A phenylalanine on a helix of ClpS, the ATP-dependent Clp protease adapter protein from Shinella, sits in a patch of nonpolar side chains bordered by glutamates. A nanobody is designed against this patch, and its residues are numbered sequentially along the chain shown, as are the target's, with no antibody scheme applied.

Target sequence: MSNGDTTLTPKTVTEPKLERPKLYKVILVNDDYTPREFVTLVLKAVFRMAEETSYRVMMTAHKLGTAVVVVCARDIAETKAKEATDLAKEAGFPLLFQTEPEE

Starting nanobody: QVQLVESGGGLVQPGGSLRLSCAASGRYFGLVAINWVRQPPGKGLEWVSGILVFNGETTYADSVEGRFTIIRDNDKKMVYLQMTSLKTEDTAVYYCAKGPWDGNPSPLDYEGQGTQVTVSS

Co-folded model of the target and the binder:
Amino acid sequence: MSNGDTTLTPKTVTEPKLERPKLYKVILVNDDYTPREFVTLVLKAVFRMAEETSYRVMMTAHKLGTAVVVVCARDIAETKAKEATDLAKEAGFPLLFQTEPEE
Amino acid sequence: QVQLVESGGGLVQPGGSLRLSCAASGRYFGLVAINWVRQPPGKGLEWVSGILVFNGETTYADSVEGRFTIIRDNDKKMVYLQMTSLKTEDTAVYYCAKGPWDGNPSPLDYEGQGTQVTVSS
């Protein structure tokens, strides 16, 4: 059954449109001022990472400049990125989490 | 988010001691900075002390340094202000508030009613 053609097969299901949710990455951006322990605590608290994973993500950002924290729905990604960034700001640190579409 | 409530105020003599409590509830206690701020009678807010909860780093106003100690207890989600060598000019309503601990009381997030400390003979 081809897409968009309703005259050929009255009893068969039209070919469904391929839809998938648009996903977004949350990106941890390295800086030289935020303590490493604070970064891992934010990853654990806001993103529910285990200790070992939070350390590896933090070190990836340290070594490469950025690290992907999570891939999720846009509203969740934006909410969590803002939440984590605001916590750092309130503690006096420039730590930044950003979002971007996943390809 | 963290919600904060102060307690422990009272009447003390000059030279006396008193410990104020700041009870925290809600999320992310380990990631906040917490401040003590006071309002003397008829005056504006005066920043007293701050603590960065995750590592315990502290700062103090010059007027209280050496006399007051800010203390955390992460297990109980408590921050304390241990006051010693109290003076009549320490008389004020004391608040705890979350936010940057750079000595500026204006941007802080105040939720409690404060706790009264009165130092008099």

All structures and outcomes here come from computation, and none from experiment. Each round makes an edit to the working design, meaning the best nanobody so far.

Round 1. The binder's Ala33 only grazes the target's Glu90 and Ala91. Is changing alanine 33 to histidine worth pursuing for binding?

Prediction: No, it is expected to bind worse. His33 rests against Ala91, but the closer contact brings no benefit, perhaps because the larger, more polar ring is awkward to accommodate there.

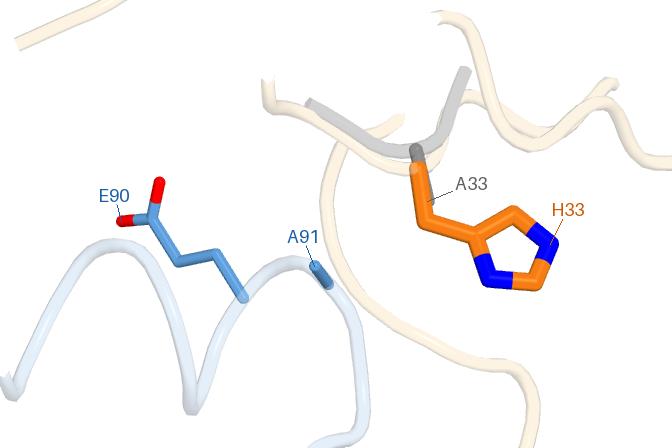
Alanine 33 (gray) to histidine (orange), with the target's Glu90 and Ala91 in blue. Here and below, any dashes link polar atoms that lie close in one sampled model; only those that persist from model to model count as bonds in the text.

Round 2. The binder's Pro100 lies against the target's Glu90. Would changing proline 100 to aspartate make this a poorer binder?

Prediction: Yes, a far poorer one in the model. The variant cannot be placed reliably on the target. Repulsion between aspartate and Glu90 is a plausible cause, as is the loss of proline's stiffening of the loop.

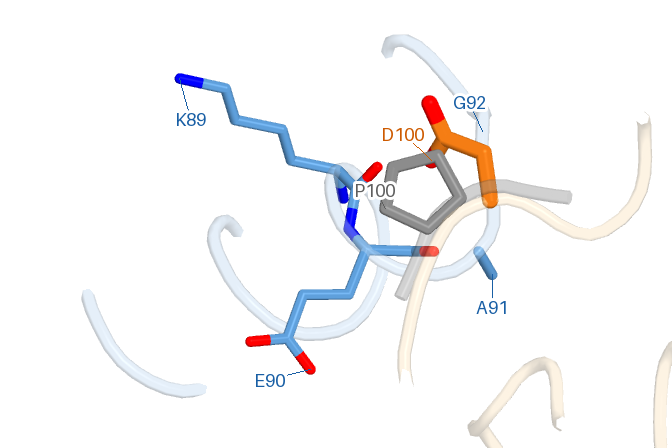
Proline 100 to aspartate, laid onto the earlier design's pose, with target residues Lys89 through Gly92.

Round 3. The binder's Gly30 has no consistent contact with the target. How does a variant changing glycine 30 to glutamate compare with the working design?

Prediction: It probably outperforms it, and the edit is carried forward. Glu30 merely brushes the target's Leu41, too little to explain the gain. Replacing a flexible glycine may steady the loop.

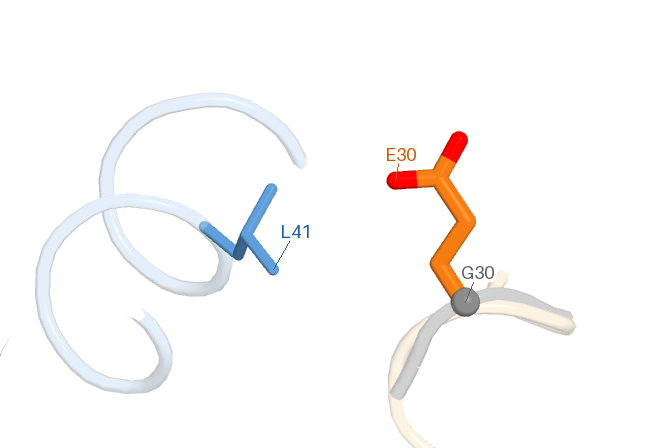
Glycine 30 to glutamate, with the target's Leu41.

Round 4. The binder's Phe54 spreads over the target's Pro35, Glu37, Phe38, Leu41 and Phe93. What is the effect on binding of changing phenylalanine 54 to isoleucine?

Prediction: Negative, as computed. Ile54 keeps Glu37, Phe38 and Leu41 but gives up Pro35 and Phe93. Elsewhere, the binder's Pro100 shifts from the target's Glu90 to Gly92, while the binder's Lys98 and Asp109 approach Glu90, the aspartate bringing a like charge. Which change is responsible is unclear.

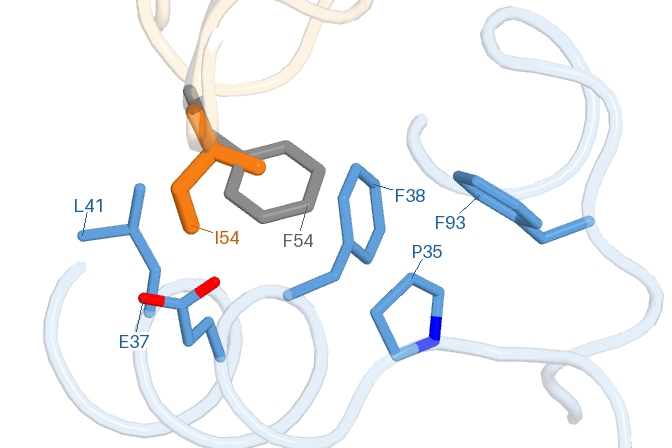
Phenylalanine 54 to isoleucine, with the target's Pro35, Glu37, Phe38, Leu41 and Phe93.

Round 5. The binder's Phe54 still covers the target's Pro35, Glu37, Phe38, Leu41 and Phe93. Is changing phenylalanine 54 to threonine worth pursuing?

Prediction: Yes, it is expected to bind better, and Thr54 joins Glu30 in the working design. Threonine touches the same residues as isoleucine, and again Lys98 meets Glu90 as Pro100 moves to Gly92. This time the binder's Trp101 also settles on the target's Phe93. That contact, or a small polar side chain suiting the edge beside Glu37, may explain the difference.

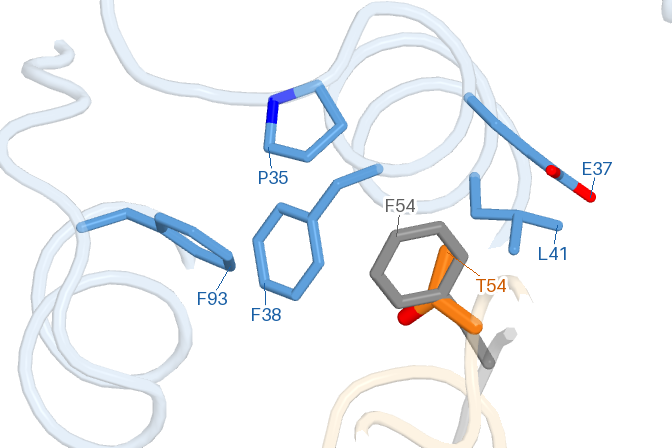
Phenylalanine 54 to threonine, with the target's Pro35, Glu37, Phe38, Leu41 and Phe93.

Round 6. The binder's Tyr28 nestles against the target's Ala45, Val46, Glu83 and Leu87 and hydrogen-bonds to Glu83. Would changing tyrosine 28 to lysine make a poorer binder?

Prediction: Yes, modelled binding is much poorer. Lys28 forms a salt bridge with Glu83 and touches Leu87, but leaves Ala45 and Val46. The binder's Arg27 loses its own salt bridge to Glu83, and Trp101 comes off Phe93. Lysine seems to take over an existing charge pair while sacrificing the ring's nonpolar contacts.

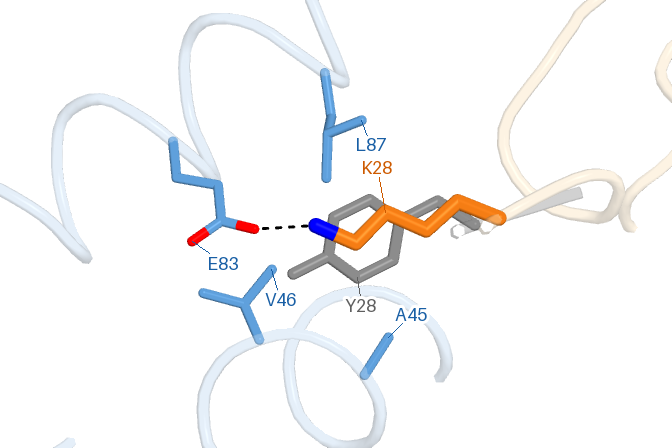
Tyrosine 28 to lysine, with the target's Ala45, Val46, Glu83 and Leu87.

Round 7. The binder's Leu31 sits among the target's Phe38, Leu41 and Val42. How does changing leucine 31 to threonine fare against the working design?

Prediction: It probably underperforms by a wide margin. Thr31 keeps Phe38 and Leu41 and trades Val42 for Leu87, while the binder's Glu30 leans more firmly on Leu41. A short side chain with a hydroxyl likely fills this oily hollow poorly.

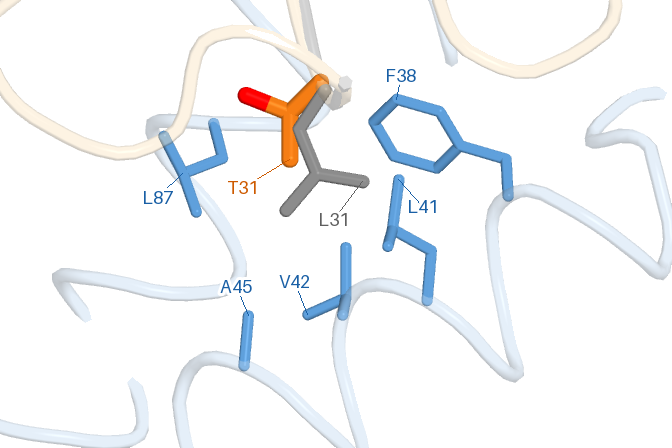
Leucine 31 to threonine, with the target's Phe38, Leu41, Val42, Ala45 and Leu87.

Round 8. The binder's Tyr28 offers its ring to the target's Ala45, Val46 and Leu87, and a hydrogen bond to Glu83. What is the effect on binding of changing tyrosine 28 to leucine?

Prediction: Negative, in the model. Leu28 retains only Leu87, and the binder's Arg27 and Lys98 lose their salt bridges to the target's Glu83 and Glu90. Nonpolar character alone apparently cannot replace tyrosine's reach and hydrogen bond.

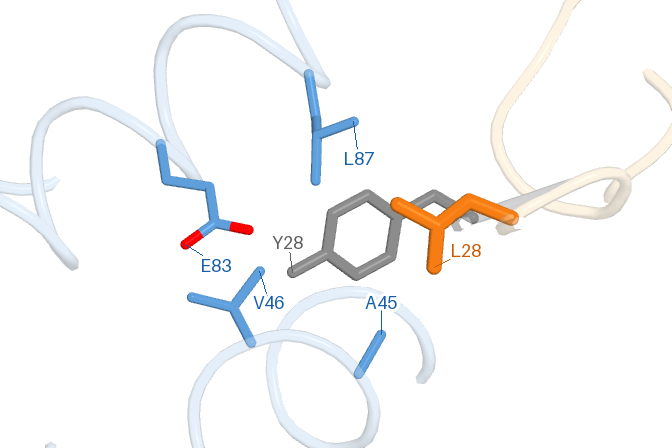
Tyrosine 28 to leucine, with the target's Ala45, Val46, Glu83 and Leu87.

Round 9. The binder's Asp102 makes no lasting contact with the target. Is changing aspartate 102 to arginine worth pursuing?

Prediction: Not for binding, which is computed to be about the same, so Asp102 stays. Arg102 also finds no regular partner, although the binder's Pro100 picks up the target's Ala91. The reversed charge is probably too far from the target's glutamates to matter.

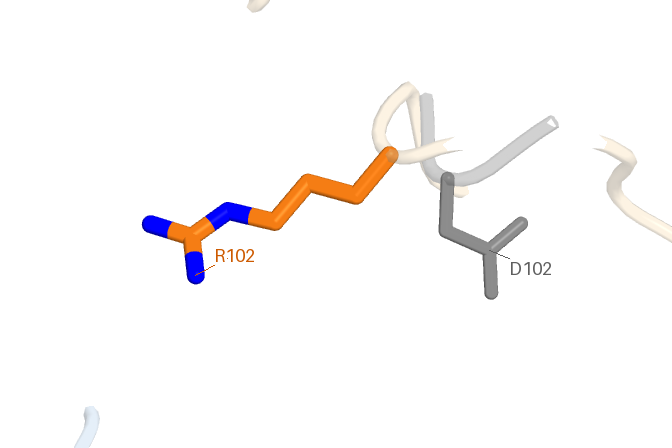
Aspartate 102 to arginine, with no target residue close enough to be drawn.

Round 10. The binder's Leu31 contacts the target's Phe38, Leu41 and Val42. Would changing leucine 31 to tryptophan make a poorer binder?

Prediction: Yes, a far poorer one is expected. No trustworthy arrangement of the complex emerges, so there are no new contacts to interpret. The double ring may simply be too bulky for the space against this helix.

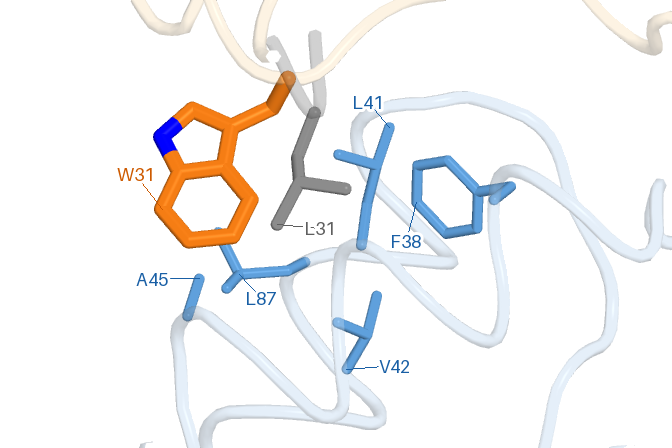
Leucine 31 to tryptophan, with the target's Phe38, Leu41, Val42, Ala45 and Leu87.

Round 11. The binder's Tyr28 hydrogen-bonds to the target's Glu83 while covering Ala45, Val46 and Leu87. How does changing tyrosine 28 to aspartate compare with leaving it alone?

Prediction: It probably falls far short. Asp28 just skims Ala45, and the binder's Trp101 loses the target's Phe93. Aspartate appears too short to cover the nonpolar surface, and its negative charge is ill suited to the neighborhood of Glu83.

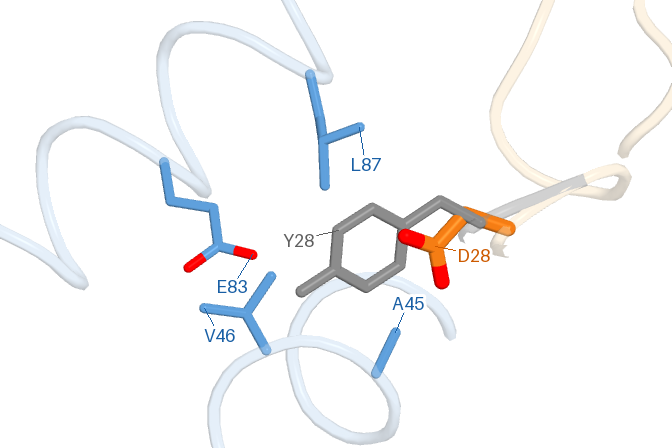
Tyrosine 28 to aspartate, with the target's Ala45, Val46, Glu83 and Leu87.

Round 12. The binder's Tyr28 spans the target's helices, from Ala45 and Val46 to Glu83 and Leu87. What does changing tyrosine 28 to valine do to binding?

Prediction: The computed effect is strongly negative. Val28 makes only glancing contact with Ala45 and Leu87, and the hydrogen bond is gone. Valine is shorter than leucine, which may be why it costs more despite also being nonpolar.

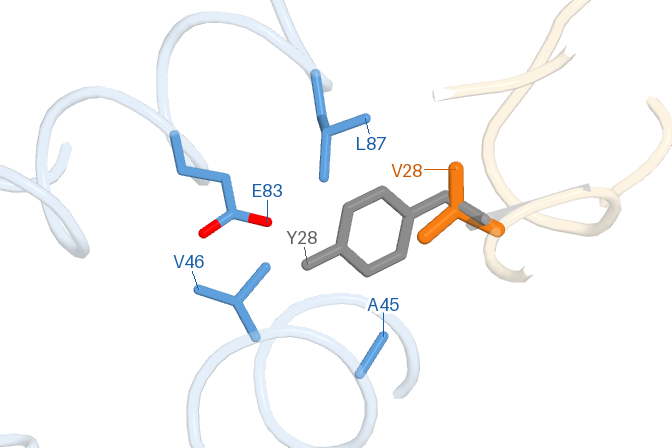
Tyrosine 28 to valine, with the target's Ala45, Val46, Glu83 and Leu87.

Round 13. The binder's Leu31 rests on the target's Phe38, Leu41 and Val42. Is changing leucine 31 to valine worth pursuing?

Prediction: No, it is expected to bind far worse. Val31 keeps those partners and adds Leu87, so the contacts do not explain the loss. Valine branches right next to the backbone and may meet the same surface less snugly.

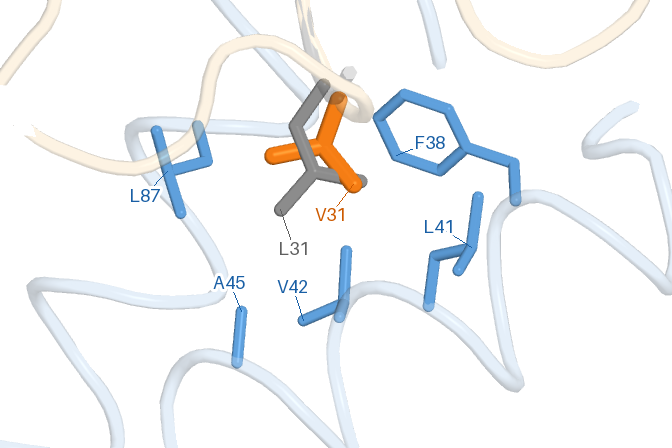
Leucine 31 to valine, with the target's Phe38, Leu41, Val42, Ala45 and Leu87.

Round 14. The binder's Tyr28 touches the target's Ala45, Val46 and Leu87 and shares a hydrogen bond with Glu83. Would changing tyrosine 28 to glutamine make a poorer binder?

Prediction: Yes, modelled binding drops sharply. Gln28 holds only Leu87, and the binder's Trp101 parts from the target's Phe93. Glutamine can donate hydrogen bonds but makes none to Glu83 here, suggesting that tyrosine's rigid ring both covers the surface and positions the donor.

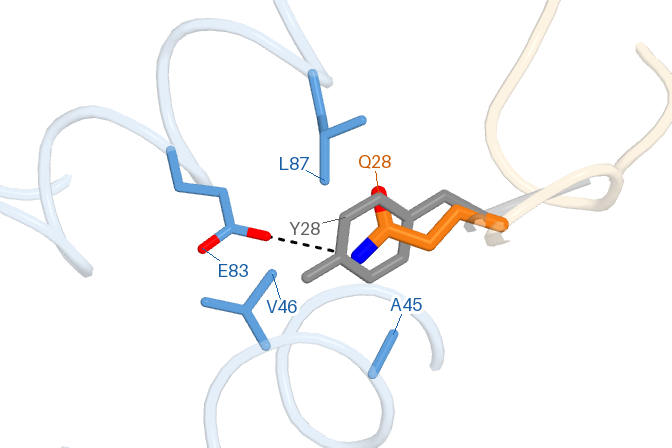
Tyrosine 28 to glutamine, with the target's Ala45, Val46, Glu83 and Leu87.

Round 15. In the working design, Leu52 leans on the target's Phe93. How does a variant changing leucine 52 to aspartate compare?

Prediction: It probably does much worse. The model gives no dependable placement for the nanobody. A likely reason is that burying a carboxylate against an aromatic ring strips away its water without supplying a polar partner.

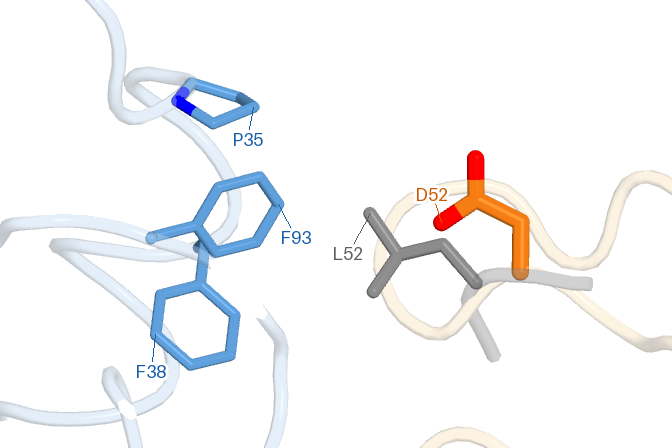
Leucine 52 to aspartate, with the target's Pro35, Phe38 and Phe93.

Round 16. The binder's Thr54 meets the target's Glu37, Phe38 and Leu41. How does changing threonine 54 to tyrosine affect binding?

Prediction: Negatively, as modelled. Tyr54 touches the same residues, and the binder's Pro100 regains the target's Glu90. However, Lys98 loses its salt bridge to Glu90, and Trp101 leaves Phe93. A large ring here may shift the nanobody away from the seating that threonine allows.

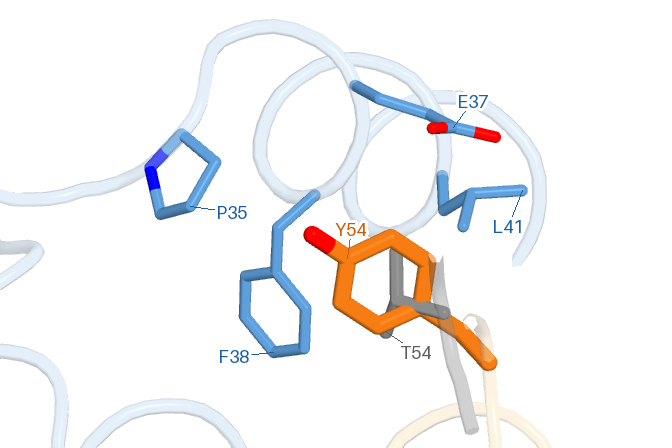
Threonine 54 to tyrosine, with the target's Pro35, Glu37, Phe38 and Leu41.

Round 17. The working design's Pro100 sits against Gly92 in a target loop. Is changing proline 100 to valine worth pursuing?

Prediction: No, its computed binding is worse. Val100 keeps Gly92 and adds Ala91, so lost contact is an unlikely explanation. Since aspartate also falls behind here, proline's restraint on the binder's backbone may be what matters.

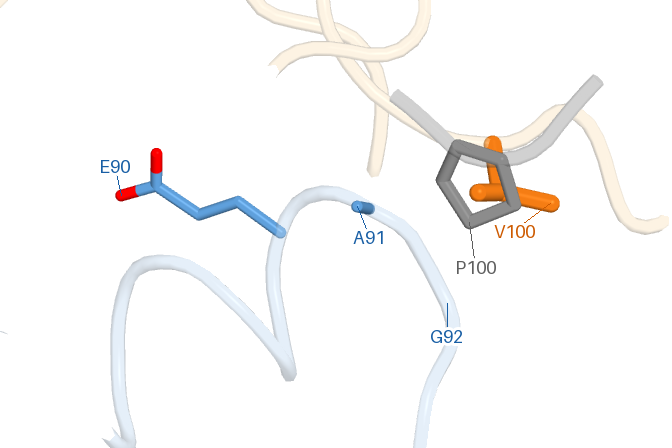
Proline 100 to valine, with the target's Glu90, Ala91 and Gly92.

Round 18. The binder's Leu31 is in contact with the target's Phe38, Leu41 and Val42. Would changing leucine 31 to phenylalanine make a poorer binder?

Prediction: Yes, a much poorer one in the model. Phe31 keeps those contacts and extends to Ala45 and Leu87, but the binder's Tyr28 loses Ala45 and Val46, and Lys98 no longer lies snugly against Glu90. The new ring seems to gain ground by crowding out the tyrosine.

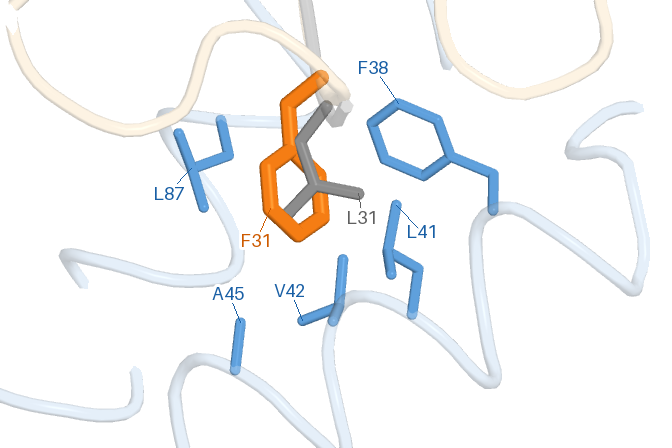
Leucine 31 to phenylalanine, with the target's Phe38, Leu41, Val42, Ala45 and Leu87.

Round 19. The binder's Leu31 adjoins the target's Phe38, Leu41 and Val42. How does changing leucine 31 to isoleucine fare against the working design?

Prediction: It probably underperforms greatly. Ile31 touches the same residues plus Leu87, which does not account for the drop. The side chains match in size and are both nonpolar, so the position of the branch is the likely difference, consistent with valine and threonine.

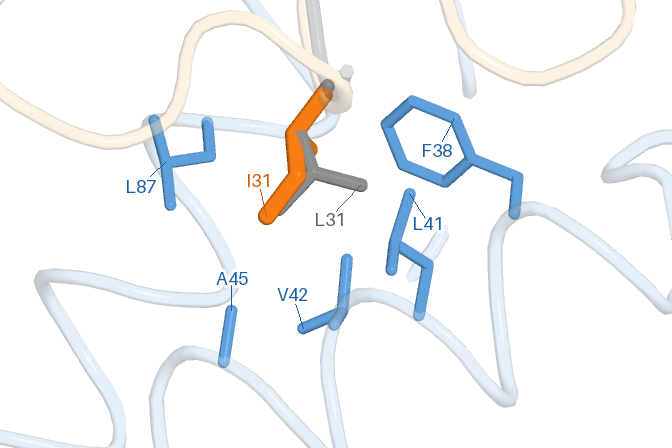
Leucine 31 to isoleucine, with the target's Phe38, Leu41, Val42, Ala45 and Leu87.

The best design overall carries the edits glycine 30 to glutamate and phenylalanine 54 to threonine. It is predicted to bind far better than the starting nanobody, and its interface is modelled with confidence.

Final nanobody: QVQLVESGGGLVQPGGSLRLSCAASGRYFELVAINWVRQPPGKGLEWVSGILVTNGETTYADSVEGRFTIIRDNDKKMVYLQMTSLKTEDTAVYYCAKGPWDGNPSPLDYEGQGTQVTVSS

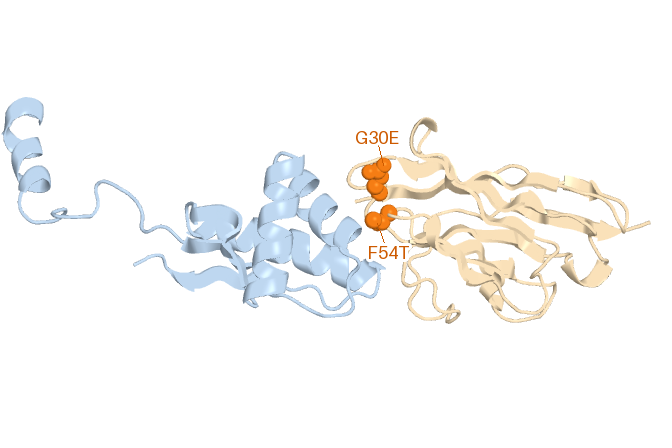
The whole final complex, with the target pale blue, the binder pale orange and the changed side chains, Glu30 and Thr54, as orange spheres.

The predictions favor a binder anchored by Tyr28 and Leu31. Position 28 wants a ring that covers the target's Ala45, Val46 and Leu87 while presenting a hydrogen bond to Glu83. Position 31 wants leucine's particular shape against Phe38, Leu41 and Val42, since every smaller, larger or differently branched replacement tried is far worse.

Around these anchors, the predictions favor nonpolar Leu52 and Trp101 on the target's Phe93, a small polar threonine at binder position 54, proline at 100 and glutamate over glycine at 30. The binder's Arg27 and Lys98 pair with the target's Glu83 and Glu90, though they, like Trp101, are never edited directly. The changes to avoid are aspartate at binder positions 28, 52 or 100, histidine at 33, and extra bulk at 31 or 54, even when it reaches more of the target.